# Designing a minibinder against a DUF1831 protein

The target is a DUF1831 domain-containing protein from Lactobacillaceae.

Target sequence: MAHLTDQVTGDEQKYTLSPNIKKYSLKDVGFVETNNGNFLFDRPIGDSPYDAKFKLKISIAKDLDKLKMSVTDMTGMTDINISKLKDTDAMIELYQYILDDFIKREILVKN

Starting binder sequence: DEEEAEFLRELLEILKNNYRKMEKIYMNLRKLVKESGGDEELKAIVKLFKKALRTYREIVLTIEFALDELEEEQ

Here is the predicted structure of the unmutated complex.
């Protein structure tokens, strides 16, 4: 079965793949298509543009029917609970700004 | 089933740990390219390592999706 909804650990807001999602929109916002046709978004985030300590990682399956999202360390492999971070107000604002843009572009909808 | 899901969770952690090690090697190779003034043989190795890392990320992603499907069916 498809796994259309996910949330970042430490964020109570869930997000679902938009029913209007298009592959060109993913490429426009910086997703990179993998060899197997999956889409990866991998953006450093932090409290300044010059001091990124974390990544916003969003993965969407090739058939646009599975969503995974997380905030990770810079390797992309260790999940971070954003509710436990300190002094990250600007990073959280950037995180929310990115997701709001994805909503405007009909990639995600809020649950 | 739960036994299959537990196996995939363990495999995923092994693969993630290995990725972290491979990424460190990749970063060191990039540093060597820079220190060598852009040696072409080292650049070729770095390019192959970058492709290997991309393939490894796809393996991790594929297992993550498979694990999600098993957990949804429970």
């Amino acid at each position: 079965m498809a796994h259309l909804t996910d949330q970042v650990t430490g964020d109570e807001q869930k997000y679902t793949l938009s029913p209007n999602i298009k592959k060109y929109s993913l490429k426009d916002v910086g997703f990179v298509e993998t060899n197997n046709g999956n889409f990866l978004f991998d953006r450093p985030i932090g409290d300044s543009p010059y001091d990124a300590k974390f990544k916003l990682k969003i993965s969407i399956a090739k058939d646009l029917d599975k969503l995974k999202m997380s905030v990770t360390d810079m390797t992309g492999m260790t999940d971070i609970n954003i509710s436990k971070l300190k002094d990250t107000d600007a990073m959280i604002e950037l995180y929310q700004y990115i997701l709001d843009d994805f909503i405007k572009r009909e990639i995600l909808v809020k649950n | 089933d739960e036994e299959e899901a537990e196996f995939l969770r363990e495999l995923l952690e092994i693969l993630k740990n290995n990725y972290r090690k491979m990424e460190k090697i990749y970063m060191n190779l990039r540093k060597l390219v820079k220190e060598s003034g852009g040696d072409e043989e080292l650049k070729a190795i770095v390019k192959l390592f970058k492709k290997a890392l991309r393939t490894y990320r796809e393996i991790v992603l594929t297992i993550e999706f498979a694990l999600d499907e098993l957990e949804e069916e429970q």

All structures and outcomes here come from computation, and none has been measured experimentally.

## The two helices and their neighbors

In the E23F/D68M design, recognition of the target is predicted to improve. Glu23, on the binder's first helix, only grazes target Met74 and Thr75, whereas phenylalanine rests against both. On the second helix, Met68 gives up a salt bridge to target Lys68 but lies along His3, Lys66 and Lys68. Lysine has a long hydrocarbon stem, so both replacements may add nonpolar contact. This design becomes the reference for comparison.

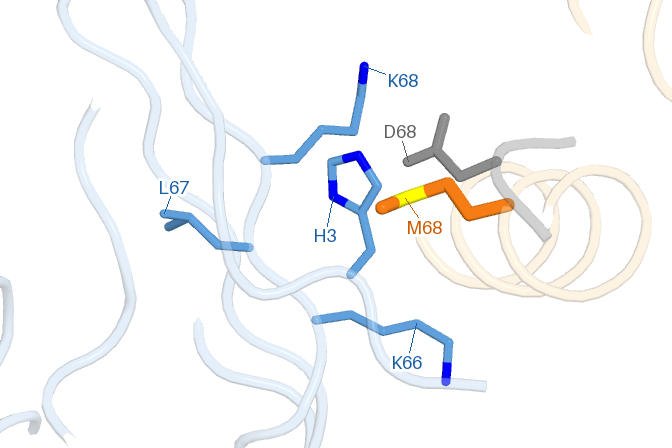
D68M beside target His3, Lys66 and Lys68, with the old side chain gray, the new one orange and target residues blue. Throughout, dashed lines are the polar contacts of just the one model drawn; the description keeps to bonds found in a majority of the models.

L15Q/Y19I/T62D is expected to weaken the complex. Asp62 extends threonine's hydrogen bonding from target Asn36 to Thr34 and Asn38, while Ile19 keeps target Met77 but loses Thr75. Position 15 has no lasting target contact, though a polar residue there could disturb the binder's own core. The reference stays.

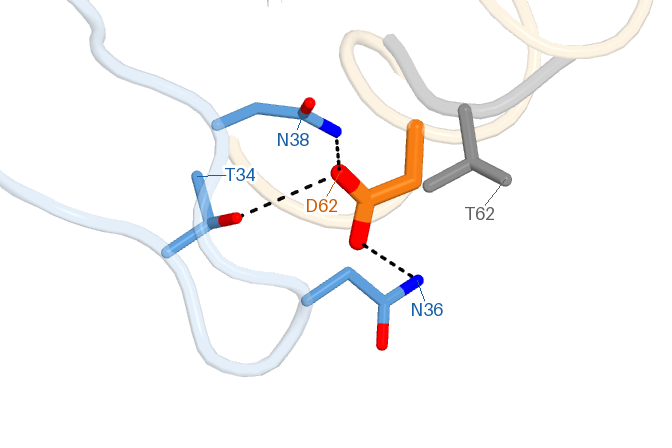
T62D with target Thr34, Asn36 and Asn38.

The binder with Y19W/R57N/F65G is a far weaker predicted hit, and it cannot be placed reliably on the target. In the reference, Phe65 covers target Asn38, Ser59, Ile60, Ala61, Lys66 and Lys68, and Arg57 pairs with target Asp42. Glycine removes the ring and asparagine the charge, so either could matter, as could the bulkier Trp19.

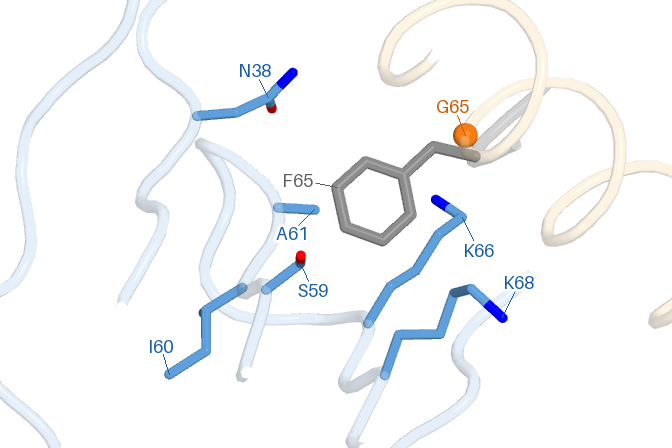
F65G overlaid on the reference pose, with target Asn38, Ser59, Ala61 and Lys66.

## Around target Thr34 and Asn35

With E58R/E64R, predicted recognition is much poorer. Arg58 still touches target Thr34 but lacks glutamate's hydrogen bond to the Asn35 backbone. Arg64 puts a positive charge beside target Lys68, and the salt bridge from binder Arg57 to target Asp42 disappears. Reversing these charges probably suits the surface badly.

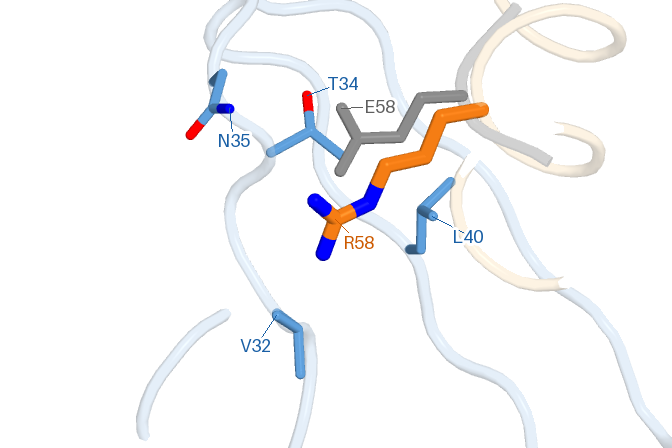
E58R near target Val32, Thr34, Asn35 and Leu40.

K16L/E58Q is also expected to weaken the complex greatly. Leu16 meets target Met77 as lysine does, and Gln58 keeps both the Thr34 contact and the bond to the target's Asn35 backbone. Some contact with target Asn35 goes, as does binder Arg20's packing against Met77, but these modest changes do not readily explain such a drop.

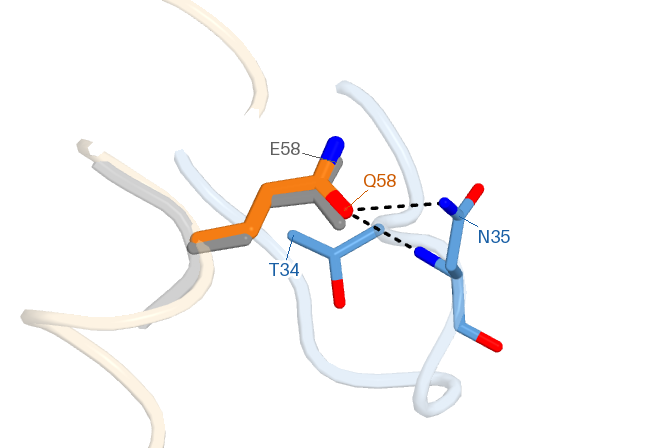
E58Q beside target Thr34 and Asn35.

## The target's Met77 loop and Ser59 patch

R20Q/F65R makes a much weaker hit in the model, with no dependable bound arrangement. The reference's Arg20 hydrogen bonds to target Thr78 and the Met77 backbone, which shorter glutamine may not reach. Arg65 would put a positive charge where the phenylalanine ring meets target Lys66 and Lys68.

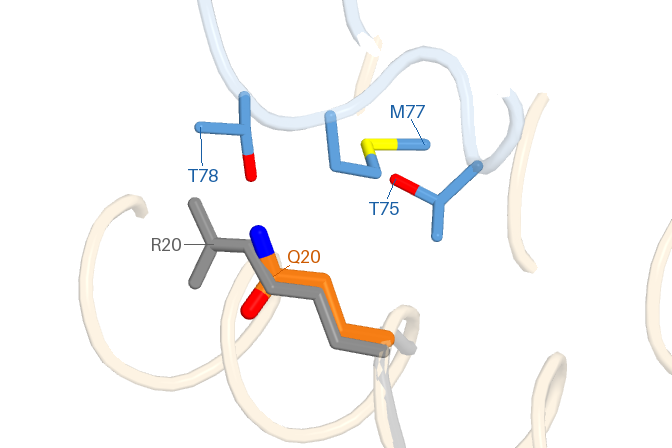
R20Q overlaid on the reference pose, with target Thr75, Met77 and Thr78.

For F23S/F65Y/E69A/E72S, computed recognition falls sharply. Ser23 loses target Met74 and only skims Thr75. Tyr65 hydrogen bonds to target Ser59 and the Ala61 backbone but no longer covers Asn38, Ile60 or Lys68. Ala69 forfeits a salt bridge to target Lys66, and Ser72 keeps Met1 but loses His3. The added hydrogen bonds apparently cannot repay these losses, and design 1 remains the reference.

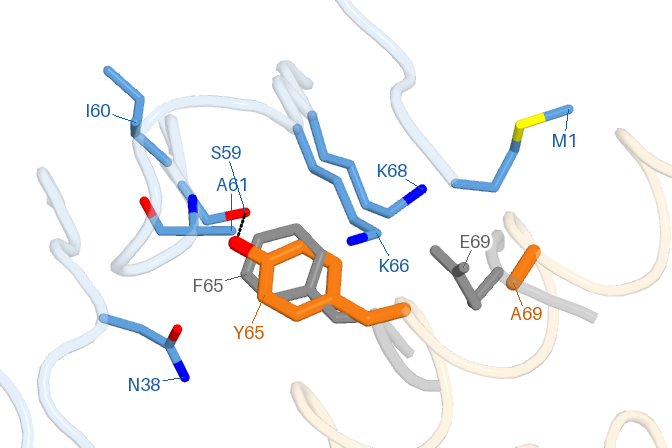
F65Y and E69A with target Met1, Ser59, Ala61 and Lys66.

## The target surface from Thr34 to Asp42

I14V/L61V/T62D is expected to strengthen the complex. Val61 sits against target Thr34 and Leu40, where leucine met Asn38. Asp62 hydrogen bonds to target Thr34, Asn38 and the Asn36 backbone, a polar cluster well suited to a short carboxylate. Binder Glu64 and Glu72 also gain salt bridges to target Lys68 and Lys66, while Val14 stays off the interface. T62D was part of the unsuccessful design 2, so its companions evidently matter. All three replacements enter the reference.

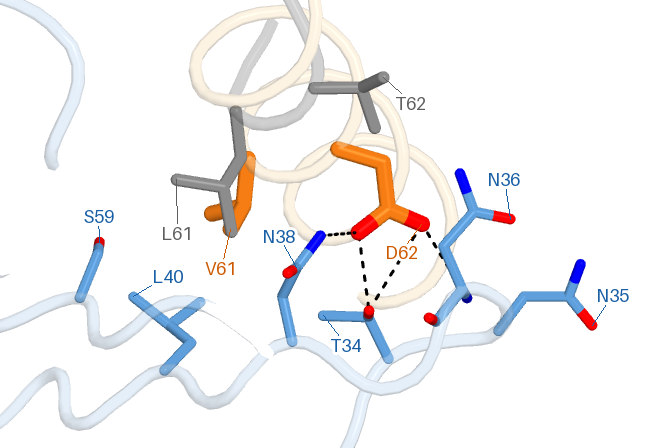
T62D and L61V with target Thr34, Asn36, Asn38 and Leu40.

The K16R/D62N/E72K binder is a far weaker predicted hit. Asn62 is about the size of aspartate, yet retains only the bond to target Asn38. Lys72 loses the salt bridge to target Lys66, and Arg16 brings its charge close to target Lys68. Poorer hydrogen bonding and poorer charge matching may both contribute.

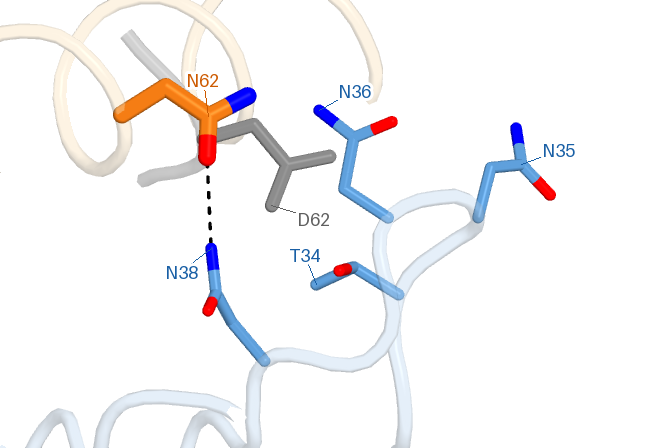
D62N beside target Thr34, Asn36 and Asn38.

In the R57K/E58D/D62L/E72N design, modelled recognition is poorer. Lys57 preserves the salt bridge to target Asp42, and Asp58 still meets Thr34. However, Leu62 rests on target Asn36 with no ability to replace aspartate's side-chain hydrogen bonds, and Asn72 cannot form a salt bridge with target Lys66. These are the likeliest costs.

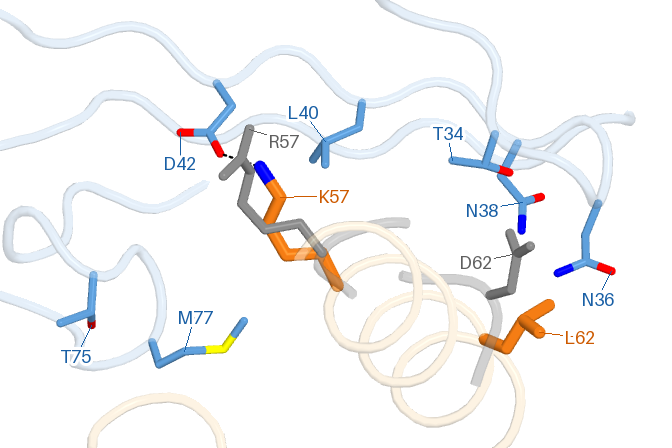
D62L and R57K with target Thr34, Asn36, Asn38 and Asp42.

## Along target Met74 to Thr78

Y19I/L29I/Y56K/I59T is expected to give a stronger complex. Ile19 keeps tyrosine's contact with target Met77 and drops Thr75, which binder Arg20 now touches. Binder Arg57 leaves target Asp42 and hydrogen bonds to the backbone of Met74 and Thr75. The other replacements have no persistent target contact and may act by adjusting how the helices sit together.

This design becomes the reference. With Y19I and T62D both now carried forward, L15Q looks the likeliest liability in design 2, though it is never tried alone.

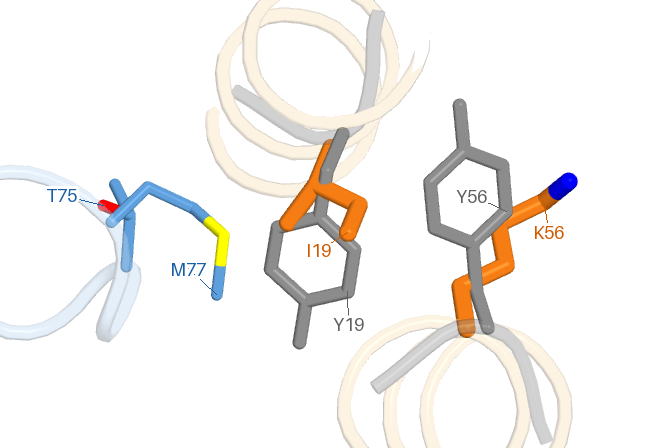
Y19I and Y56K with target Thr75 and Met77.

The binder carrying F7Y/R57T/V61E/D62A is a much weaker computed hit. Thr57 loses arginine's bonds to the target backbone, and Ala62 loses aspartate's hydrogen bond network. Glu61 finds a hydrogen bond to target Ser59 but leaves Thr34 and Leu40, whose nonpolar groups seem a better match for valine. Position 7 remains away from the target.

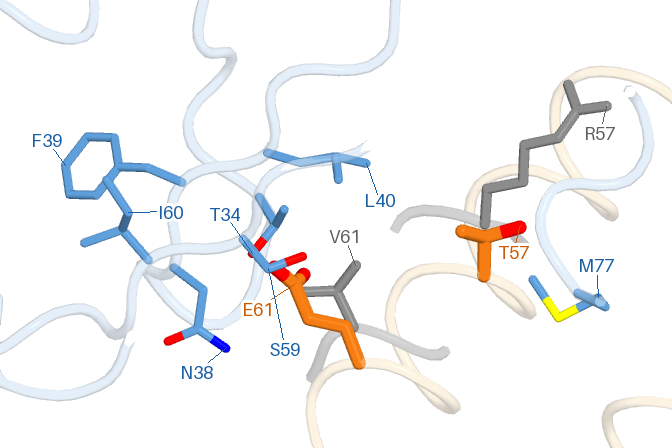
V61E and R57T with target Thr34, Leu40, Ser59 and Met77.

With R20H/F23I, predicted recognition is far poorer. His20 holds no lasting contact, whereas arginine lies along target Thr75 and Met77 and bonds to Thr78 and the Met77 backbone. Ile23 keeps target Thr75 but misses Met74. Both smaller side chains appear to fall short of this loop.

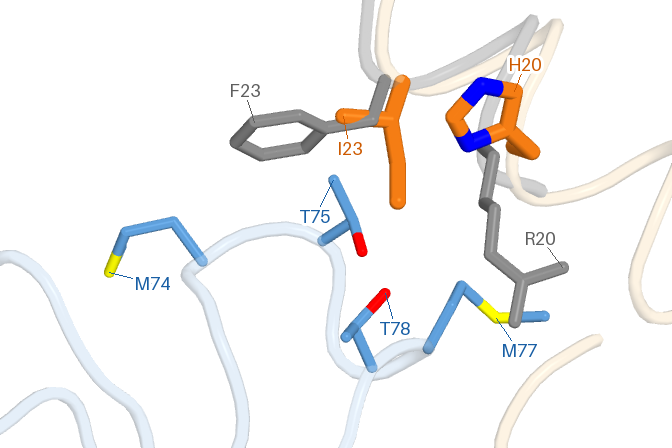
R20H and F23I with target Met74, Thr75, Met77 and Thr78.

## From the target's lysines across to Asn36

R20N/D62Q/M68W is expected to weaken the complex substantially. Asn20 only brushes the target's Met77 loop, and Gln62 bonds to target Asn36 but not Thr34 or Asn38. Trp68 keeps methionine's partners and adds target Leu67, although binder Phe65 loses target Lys68. With hydrogen bonds disappearing at the other replaced positions, tryptophan's own effect is unclear.

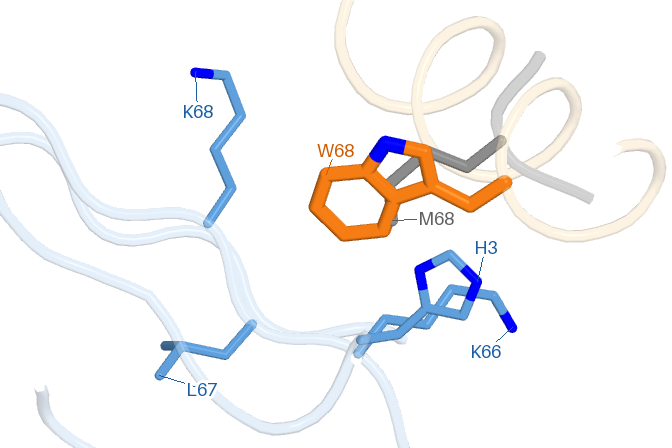
M68W beside target His3, Lys66, Leu67 and Lys68.

K16L/R20F/F65L gives a far weaker predicted hit. Leu16 still meets target Met77, but Phe20 touches only Thr75 and has no side-chain hydrogen bond donors. Leu65 retains just Asn38 and Ala61 from the broad target patch beneath phenylalanine. Hydrophobic character alone seems insufficient at positions 20 and 65.

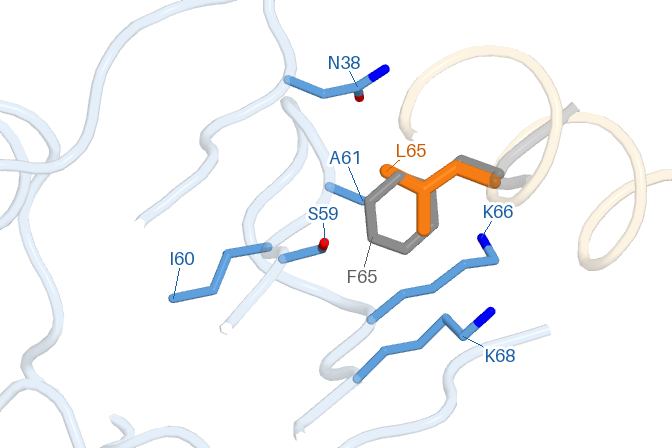
F65L with target Asn38, Ser59, Ala61, Lys66 and Lys68.

In the R57M/D62M/E64V design, recognition is predicted to decline. Met57 lies against target Met77 and Met62 against Asn36, each in place of a side chain that made hydrogen bonds. Val64 loses glutamate's faint contact with target Lys68. Exchanging those bonds for nonpolar contact probably accounts for the decline, and the reference stands.

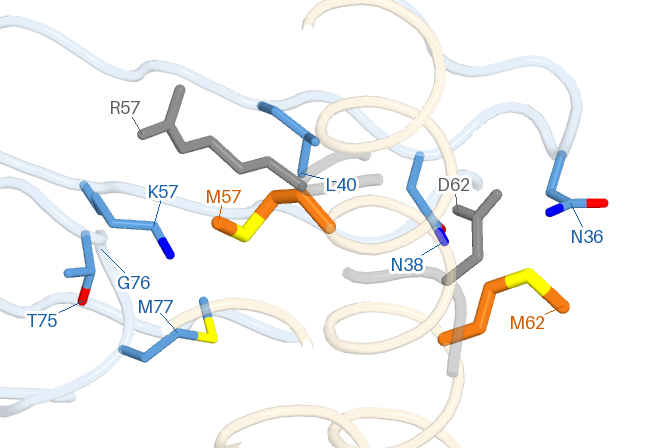
R57M and D62M with target Asn36, Asn38, Thr75 and Met77.

## What this target wants from a binder

The best overall is design 11, which is predicted to bind far better than the starting sequence, with a confidently modelled interface. It combines E23F/D68M, I14V/L61V/T62D and Y19I/L29I/Y56K/I59T.

Final binder sequence: DEEEAEFLRELLEVLKNNIRKMFKIYMNIRKLVKESGGDEELKAIVKLFKKALRTKRETVVDIEFALMELEEEQ

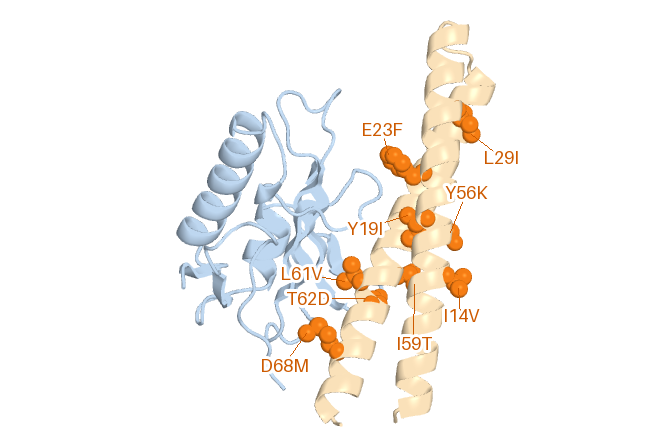
The final complex, with the target pale blue, the binder pale orange and side chains that differ from the start as orange spheres.

Because replacements always come in groups, preferences at single positions are inferences. At the target's Met74 to Thr78 loop, the predictions favor long hydrogen bond donors, binder Arg20 and Arg57, alongside nonpolar contact from Ile19, Phe23, Val60 and the stem of Lys16.

Across target Thr34, Asn36, Asn38 and Leu40, they favor a compact hydrophobic side chain at binder position 61, aspartate at 62 and retention of Glu58. Near target Ser59, Lys66 and Lys68, they favor phenylalanine at binder position 65, a flexible nonpolar residue such as methionine at 68, and glutamate at 72 to pair with Lys66.

The predictions argue against shortening Arg20, Arg57 or Phe23, removing the carboxylate at 62, or adding positive charge near the target's lysines. They also argue against replacing Phe65, since even the designs with tyrosine or leucine there fare much worse.